Shaping a nanobody against an oyster scavenger receptor

The target is scavenger receptor class F member 1-like from Saccostrea cucullata, possibly a single domain of it: MIEEKVFRRSFEVTVLIFFFVTIIRCGREKDSVVCIAGEALDKEANSCKPCPPGYFGFNCNESCPQGNYGNGCQSLCPQACRNTCDFITGKCLQPGNGHEKKLDH

The starting binder is a nanobody of 118 residues: QVQLVETGGGLVQPGGSLKLSCAASGSISSFNSVGWYRQAPGKQRELVATMNRDGDILSEDSVKGRFTISRDNAKNTVYLQMNSLKPEDTAVYYCNAFRAGYSPGEYWGQGTQVTVSS

Co-folded model of the target and the binder:
């Protein structure tokens, strides 16, 4: 209880619910760690981490929907990019460059 | 699992208006974004308009100023007000919603046909 106090000082109170959910999901069983949607296993740390920018879903398997980019896909493409931007960085796509989400299939 | 159901499509003359509705079976306030896409015959599906959780809006250039996305969180409904309709707006319109902490995280409606013809 008190030993956990130092660990919790490294994280704000707003992170406590996230930490609790992570512990339940990541440390539940053998050496197989199962992460929640929006997180992926960091094999070296044997723990779940938030998806990198541009990705979401189970094991971060999905790229951001068209028009969205960045962390948690919360950012909208700049209007000047004609609704299409790099789903990682938000930069306007040039023909043949960057990361493009395809809607078909 | 969330279901999305579009209504409000139909046949309309050029210059006319339609209002599309997308009823969600769950709370839309939890979604990272909601939006409308359309697919014309023989073309790829394209984004029409999307709104993030903060209420920021991104619209396709050809519909900007004519189409307005909105939502009513109390009714779990997303809207697309379409004004000054043109024949090139003829397409099947799909409601889309996305939330990052779920699997599946992206949801699509069945689509509603909009036909703009004189």

The site consists mostly of target loops. It includes a hydrophobic patch around F56, F58 and P65, and a stretch from G72 to N83 offering backbone groups, glutamines and L76. At the outset, the binder's F98, in CDR3, rests against target F56, P65 and C73, while CDR1 and CDR2 engage the stretch. Numbering is sequential along each chain and follows no antibody scheme.

All structures and binding outcomes here are predictions, with no measurements behind them. Each step mutates the baseline, the best design so far, and only an improvement replaces it.

1. Q: How would you characterise the effect of S59E/S103G/P104A on binding? A: Favourable: predicted binding improves. In CDR3, G103 gives up the serine's contact with target F58, while A104 finds target F56. In CDR2, E59 keeps a backbone hydrogen bond to target Q79. Binder S33, T50 and L58 gain target N68, L76 and R82 respectively, and framework Y37 and R45 lose their contacts. No single mutation can claim the gain, and all three enter the baseline.

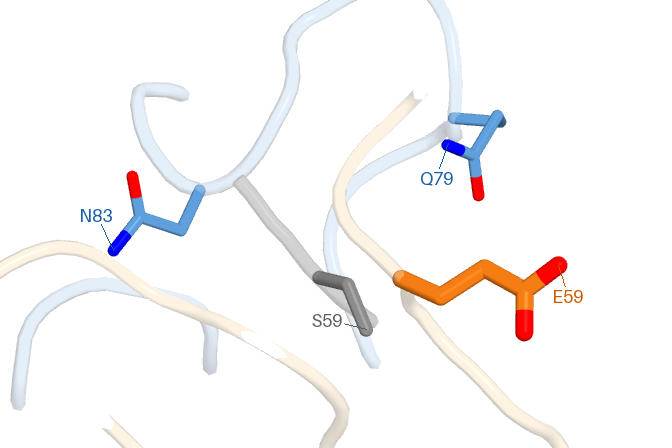
S59E is shown with target Q79 and N83, the old side chain in gray, the new in orange and target residues in blue. Dashes in these pictures mark polar contacts in a single prediction; only those that persist from model to model count as bonds in the text.

2. Q: T50L/L58W/R99Y: keep or toss? A: Toss; predicted binding worsens. In CDR2, L50 adds target G67, but W58 trades the leucine's contacts with target L76, R82 and N83 for C77. Binder D61 loses its salt bridge to target R82, and position 99 in CDR3 stays peripheral. Tryptophan may fit poorly where leucine sits.

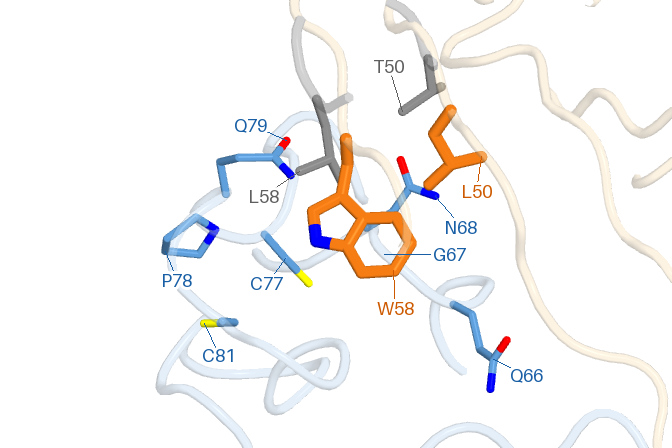
L58W and T50L are shown with target Q66, G67, N68, C77 and Q79.

3. Q: Does the N32L/E106W variant bind less well than the baseline? A: Yes, far less well by prediction, and it cannot be reliably placed on the target. Leucine cannot supply the side-chain hydrogen bond that CDR1's N32 makes to the backbone of target G72, and tryptophan adds bulk where CDR3's E106 meets target P65. Either could be responsible.

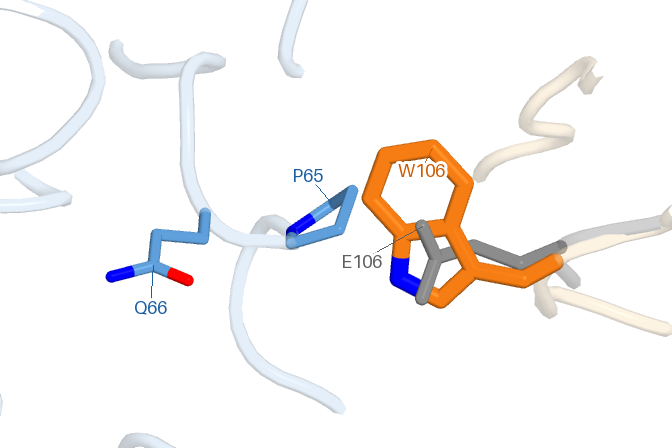
E106W is shown near target P65 and Q66, with the variant laid onto the earlier pose.

4. Q: What is your verdict on G101M/Y102H: a help, a hindrance or neither? A: Neither, really; predicted binding is about the same. Both CDR3 positions only graze target A37 beforehand. H102 still does, and M101 merely brushes target I36 through G38, apparently burying too little surface to matter. The baseline stands.

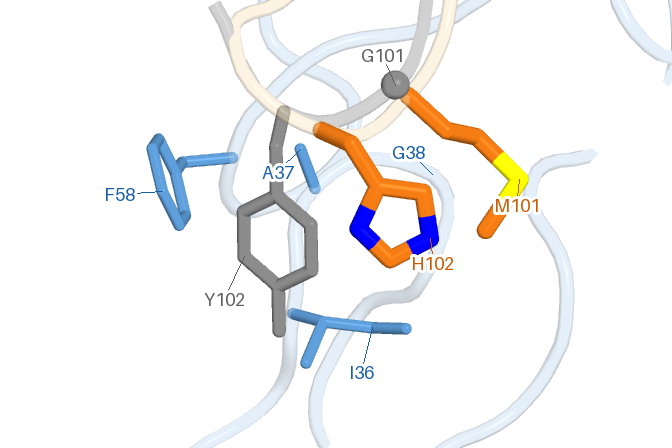
G101M and Y102H are shown with target I36, A37, G38 and F58.

5. Q: What effect does N32K/F98Y/A100F have on binding? A: Strongly unfavourable: predicted binding suffers badly, and no dependable arrangement emerges. In the baseline, F98 nestles among target F56, P65, N68 and C73, with binder A100 also against F56. An added hydroxyl and another ring may crowd this patch, though replacing N32 also puts its bond to target G72 at risk.

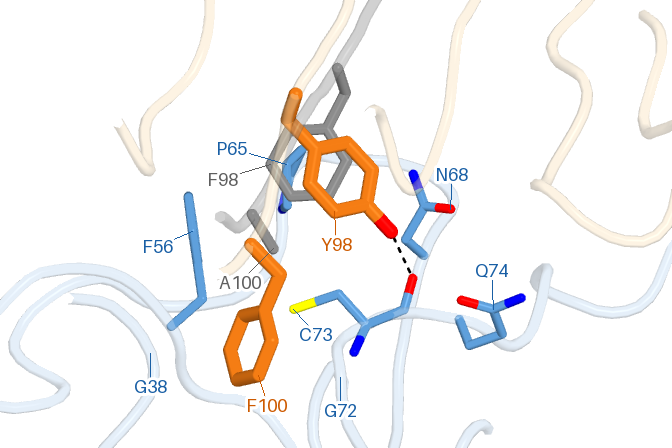
F98Y and A100F are shown with target residues including F56, P65, N68 and C73.

6. Q: Would you keep or toss I57K/L58Y/E59R? A: Toss; predicted binding is far worse, with the binder's placement uncertain. These CDR2 mutations replace the leucine lying against target L76, Q79, R82 and N83, along with both its neighbours. Added positive charge near target R82 could be repulsive, or the tyrosine could be too large.

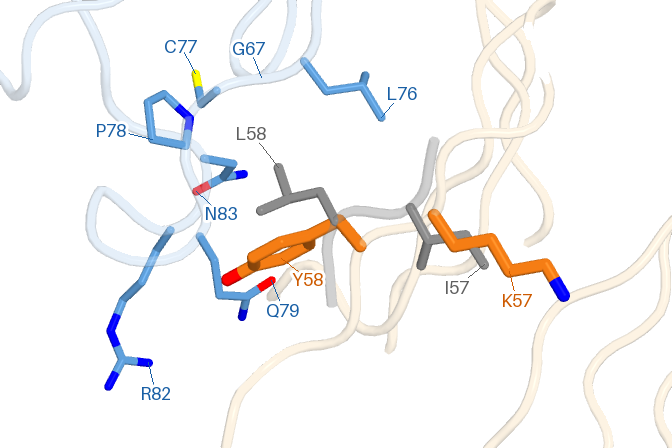
L58Y and I57K, laid onto the earlier pose, are shown with target L76, Q79, R82 and N83.

7. Q: Does G101R/Y102G/A104P bind less well than the baseline? A: No, it is predicted to bind better. Where A104 meets only target F56, the restored proline also reaches A37 and G57. R101 skims target I36 through E39, and G102 has no lasting contact. A rigid proline near flexible glycines may help CDR3 settle onto the patch. All three are carried forward.

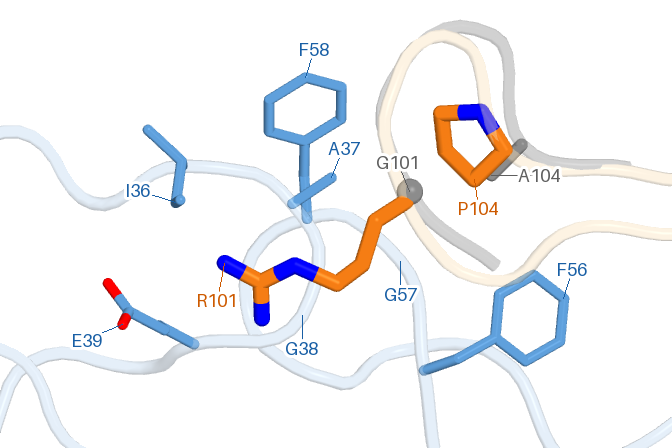
A104P and G101R are shown with target I36 through E39 and F56 through F58.

8. Q: Is T50M/E106Q a help, a hindrance or neither? A: A help, the prediction says. In CDR2, the longer, flexible M50 keeps target L76 and adds G67, plausibly filling space that threonine leaves open. Q106 eases away from target P65, and binder G102 gains a backbone-to-backbone hydrogen bond with target A37. Although binder R53, L58 and A100 each lose a contact, both mutations join the baseline.

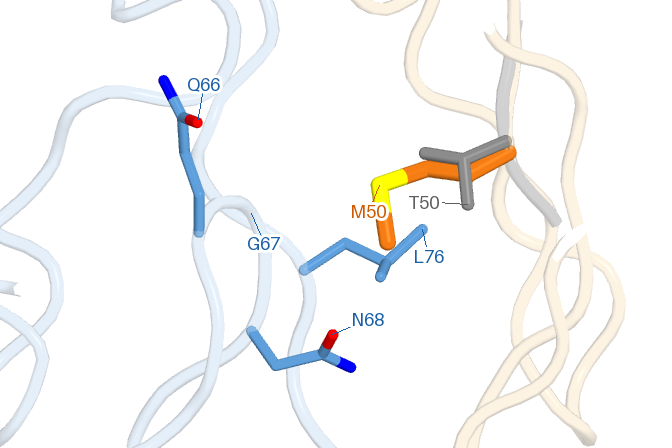
T50M is shown with target Q66, G67, N68 and L76.

9. Q: How does S33T/R53F/I57T affect binding? A: Unfavourably: predicted binding suffers. CDR1's S33 hydrogen-bonds to target N68, whereas T33 only brushes it, perhaps because the extra methyl group turns the hydroxyl aside. In CDR2, F53 loses the arginine's light touch on target Q74, and position 57 stays marginal.

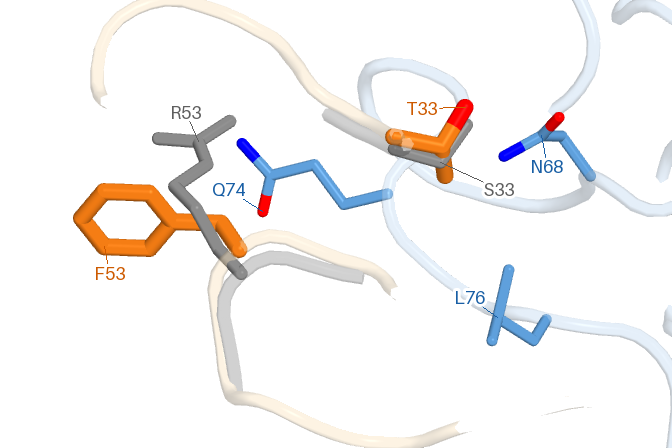
S33T and R53F are shown with target N68, Q74 and L76.

10. Q: M51I/L58W: keep or toss, binding-wise? A: Toss; computed binding worsens. W58 retains target N83 but loses Q79 and R82, while I51 gives up a faint contact with target L76. As in step 2, the larger side chain engages less of this stretch, suggesting that shape matters more than hydrophobic bulk.

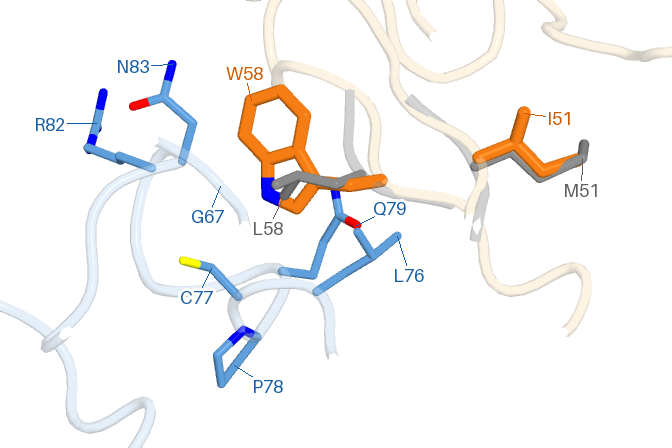
L58W and M51I are shown with target residues including L76, Q79, R82 and N83.

11. Q: Does I57L/R99Q bind less well than the baseline? A: No, about as well by prediction. Either isomer at position 57 just skirts target L76 and Q79, and neither residue at position 99 holds a contact. With little changed at the interface, the baseline stays.

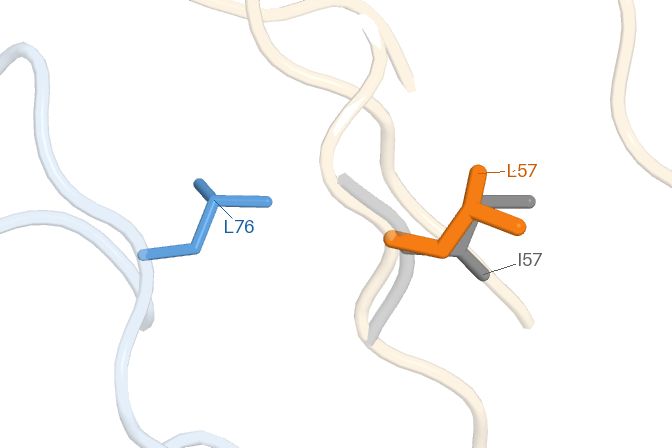
I57L is shown with target L76.

12. Q: Could you give a verdict on L58K/G103S: help, hindrance or neither? A: A predicted hindrance. K58 exchanges the leucine's packing for contact with target C77 and hydrogen bonds to the backbone of P78, C81 and R82. These may not repay the cost of stripping water from a charge. S103 sits clear of the target; binder A100 and P104 gain packing, while R101 loses target E39 and G102 its bond to target A37.

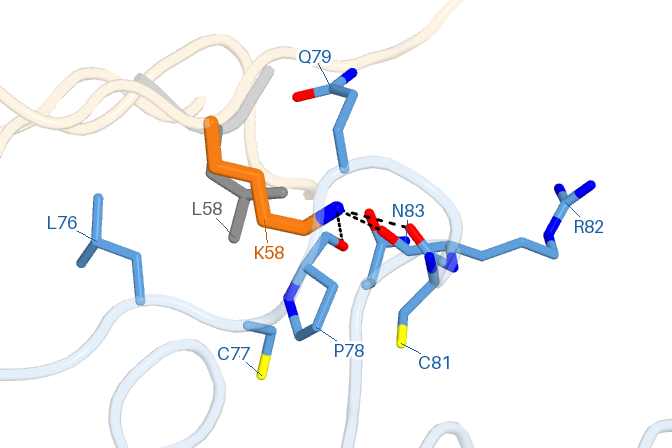
L58K is shown with target L76 through Q79 and C81 through N83.

13. Q: How would you describe the effect of R99Q/G103N? A: Favourable: modelled binding improves, and both mutations are kept. Q99 only grazes target F56 and N103 has no stable contact, so the effect is probably indirect, through CDR3's shape. Binder A100 gains target F56, and P104 gains A37 and F56, while binder R101 and G102 lose the same contacts as in step 12. That shared rearrangement hints that L58K is the liability in the earlier step.

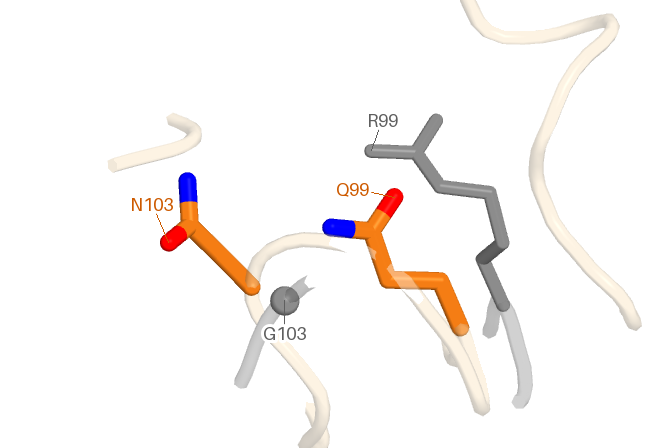
R99Q and G103N are shown, with no target residue near enough to draw.

14. Q: Should we keep or toss M51F/F98R/P104K? A: Toss; predicted binding falls sharply, leaving no trustworthy bound structure. M51 is peripheral, but F98 and P104 together cover target F56, F58, P65 and their neighbours. Long, charged side chains probably make poor substitutes on so nonpolar a surface.

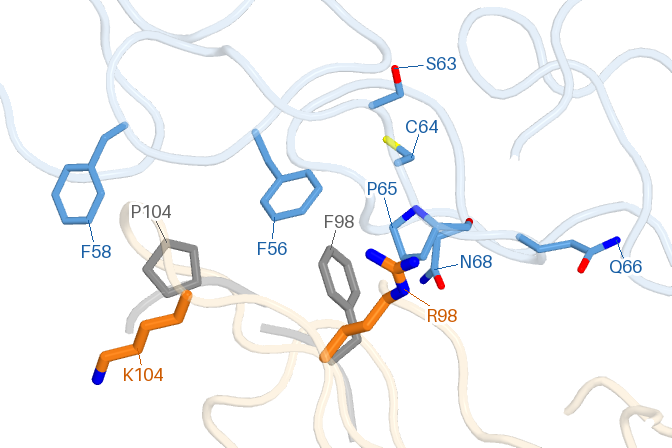
F98R and P104K, laid onto the earlier pose, are shown with target F56, F58, P65 and N68.

15. Q: Does E59N/F98H/P104V bind less well than the baseline? A: Yes, it is predicted to bind far less well, and in a different orientation. H98 meets target S63 instead of the phenylalanine's partners, V104 loses the proline's contacts, and N59 no longer bonds to target Q79. Even substitutes of broadly similar size seem unable, together, to hold the binder in place.

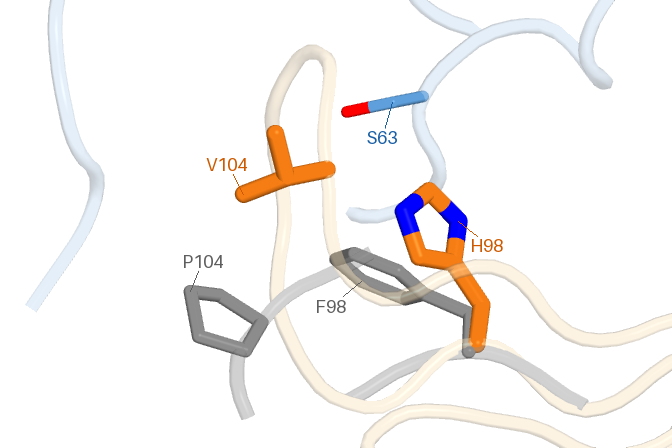
F98H and P104V are shown with target S63, with the old binder laid onto the new pose.

16. Q: Your verdict on N32T/G102F: help, hindrance or neither? A: Neither; expected binding hardly moves, and the baseline remains. T32 stays near target G72 but loses the hydrogen bond, while F102, like the glycine, only brushes target A37 and F58. Binder L58 gains target L76, and R101 loses target G38. The N32 bond appears dispensable, at least in this combination.

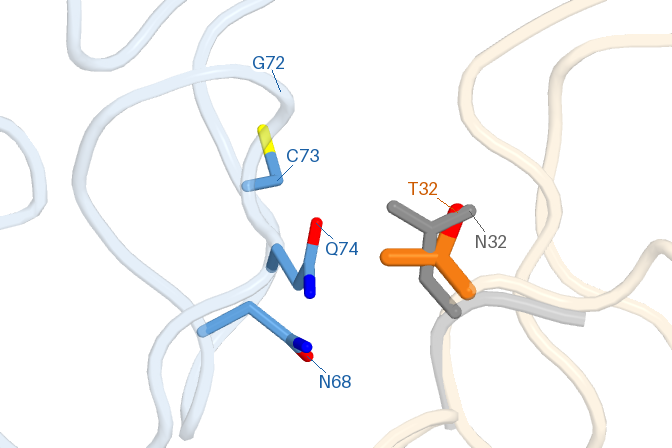
N32T is shown with target N68, G72, C73 and Q74.

17. Q: What does L58E/F98Q/A100N do to binding? A: Predicted binding suffers greatly, and no convincing complex forms. L58 against target Q79, R82 and N83, and F98 and A100 against target F56, all give way to polar residues. This likely weakens hydrophobic packing in CDR2 and CDR3 at once.

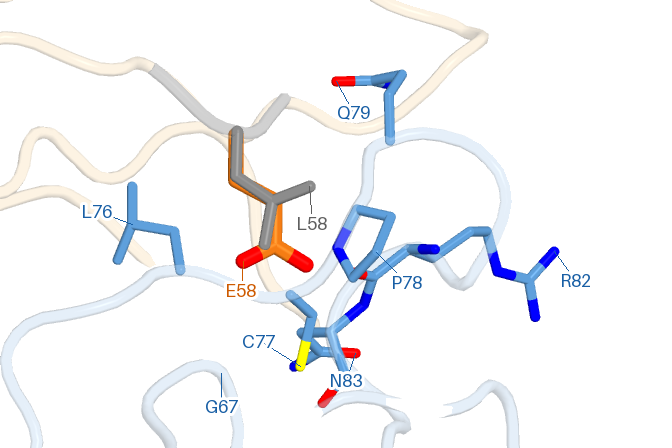
L58E, laid onto the earlier pose, is shown with target L76, Q79, R82 and N83.

18. Q: N32D/Q106Y: one to keep or one to toss? A: Toss; computed binding is far worse. D32 hydrogen-bonds to target Q74 instead of the G72 backbone, Y106 still lies against target P65, and binder F98 loses target N68. These modest shifts do not readily explain so large a drop.

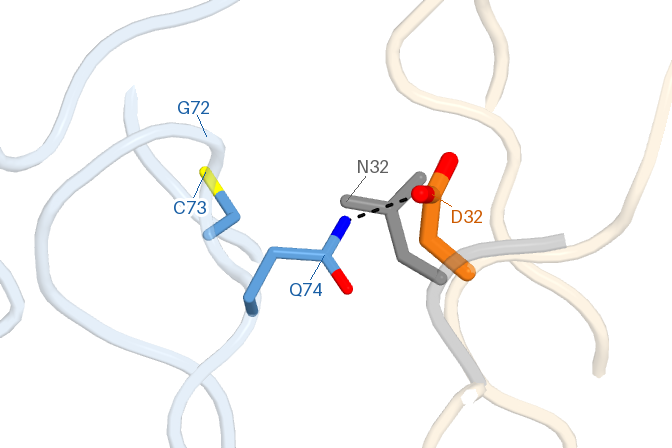
N32D is shown with target G72, C73 and Q74.

The best design comes from step 13, carries T50M/S59E/R99Q/G101R/Y102G/S103N/E106Q, and is predicted to bind far better than the start: QVQLVETGGGLVQPGGSLKLSCAASGSISSFNSVGWYRQAPGKQRELVAMMNRDGDILEEDSVKGRFTISRDNAKNTVYLQMNSLKPEDTAVYYCNAFQARGNPGQYWGQGTQVTVSS

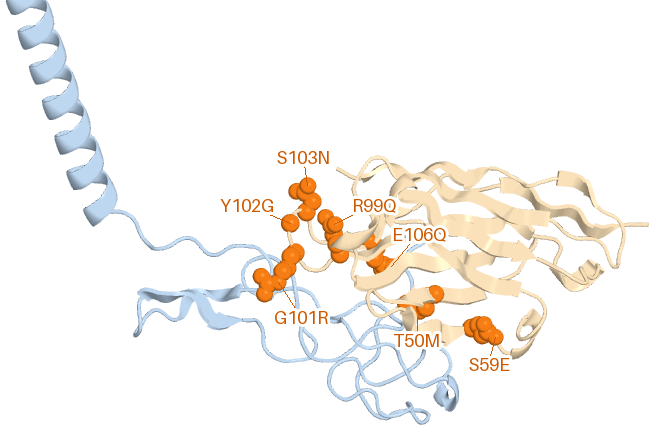
The final complex is shown with the target pale blue, the binder pale orange and side chains that differ from the start as orange spheres.

What does this target want from a binder? Since the mutations come in groups, preferences at single positions are inferences. The predictions favour nonpolar cover for the patch around target F56: phenylalanine at binder position 98, a small alanine at 100 and proline at 104, where alanine also serves. In CDR2, they favour leucine at 58 against target Q79, R82 and N83, and a flexible methionine at 50 against target G67 and L76.

Around this packing, the confidently modelled final interface uses polar groups. Binder N32, S33, N52 and R53 hydrogen-bond to target G72, N68 and Q74, the backbone of binder E59 to target Q79, and binder R101 to the backbone of target A37. Binder positions 57, 99 and 101 to 103 appear more tolerant, leaving room to tune loop shape.

The predictions argue against replacing F98, putting aromatic or charged residues at binder position 58, or pairing a mutation at 32 with a large aromatic at 106. They favour well-fitted hydrophobic side chains at the centre, with hydrogen bonds around them.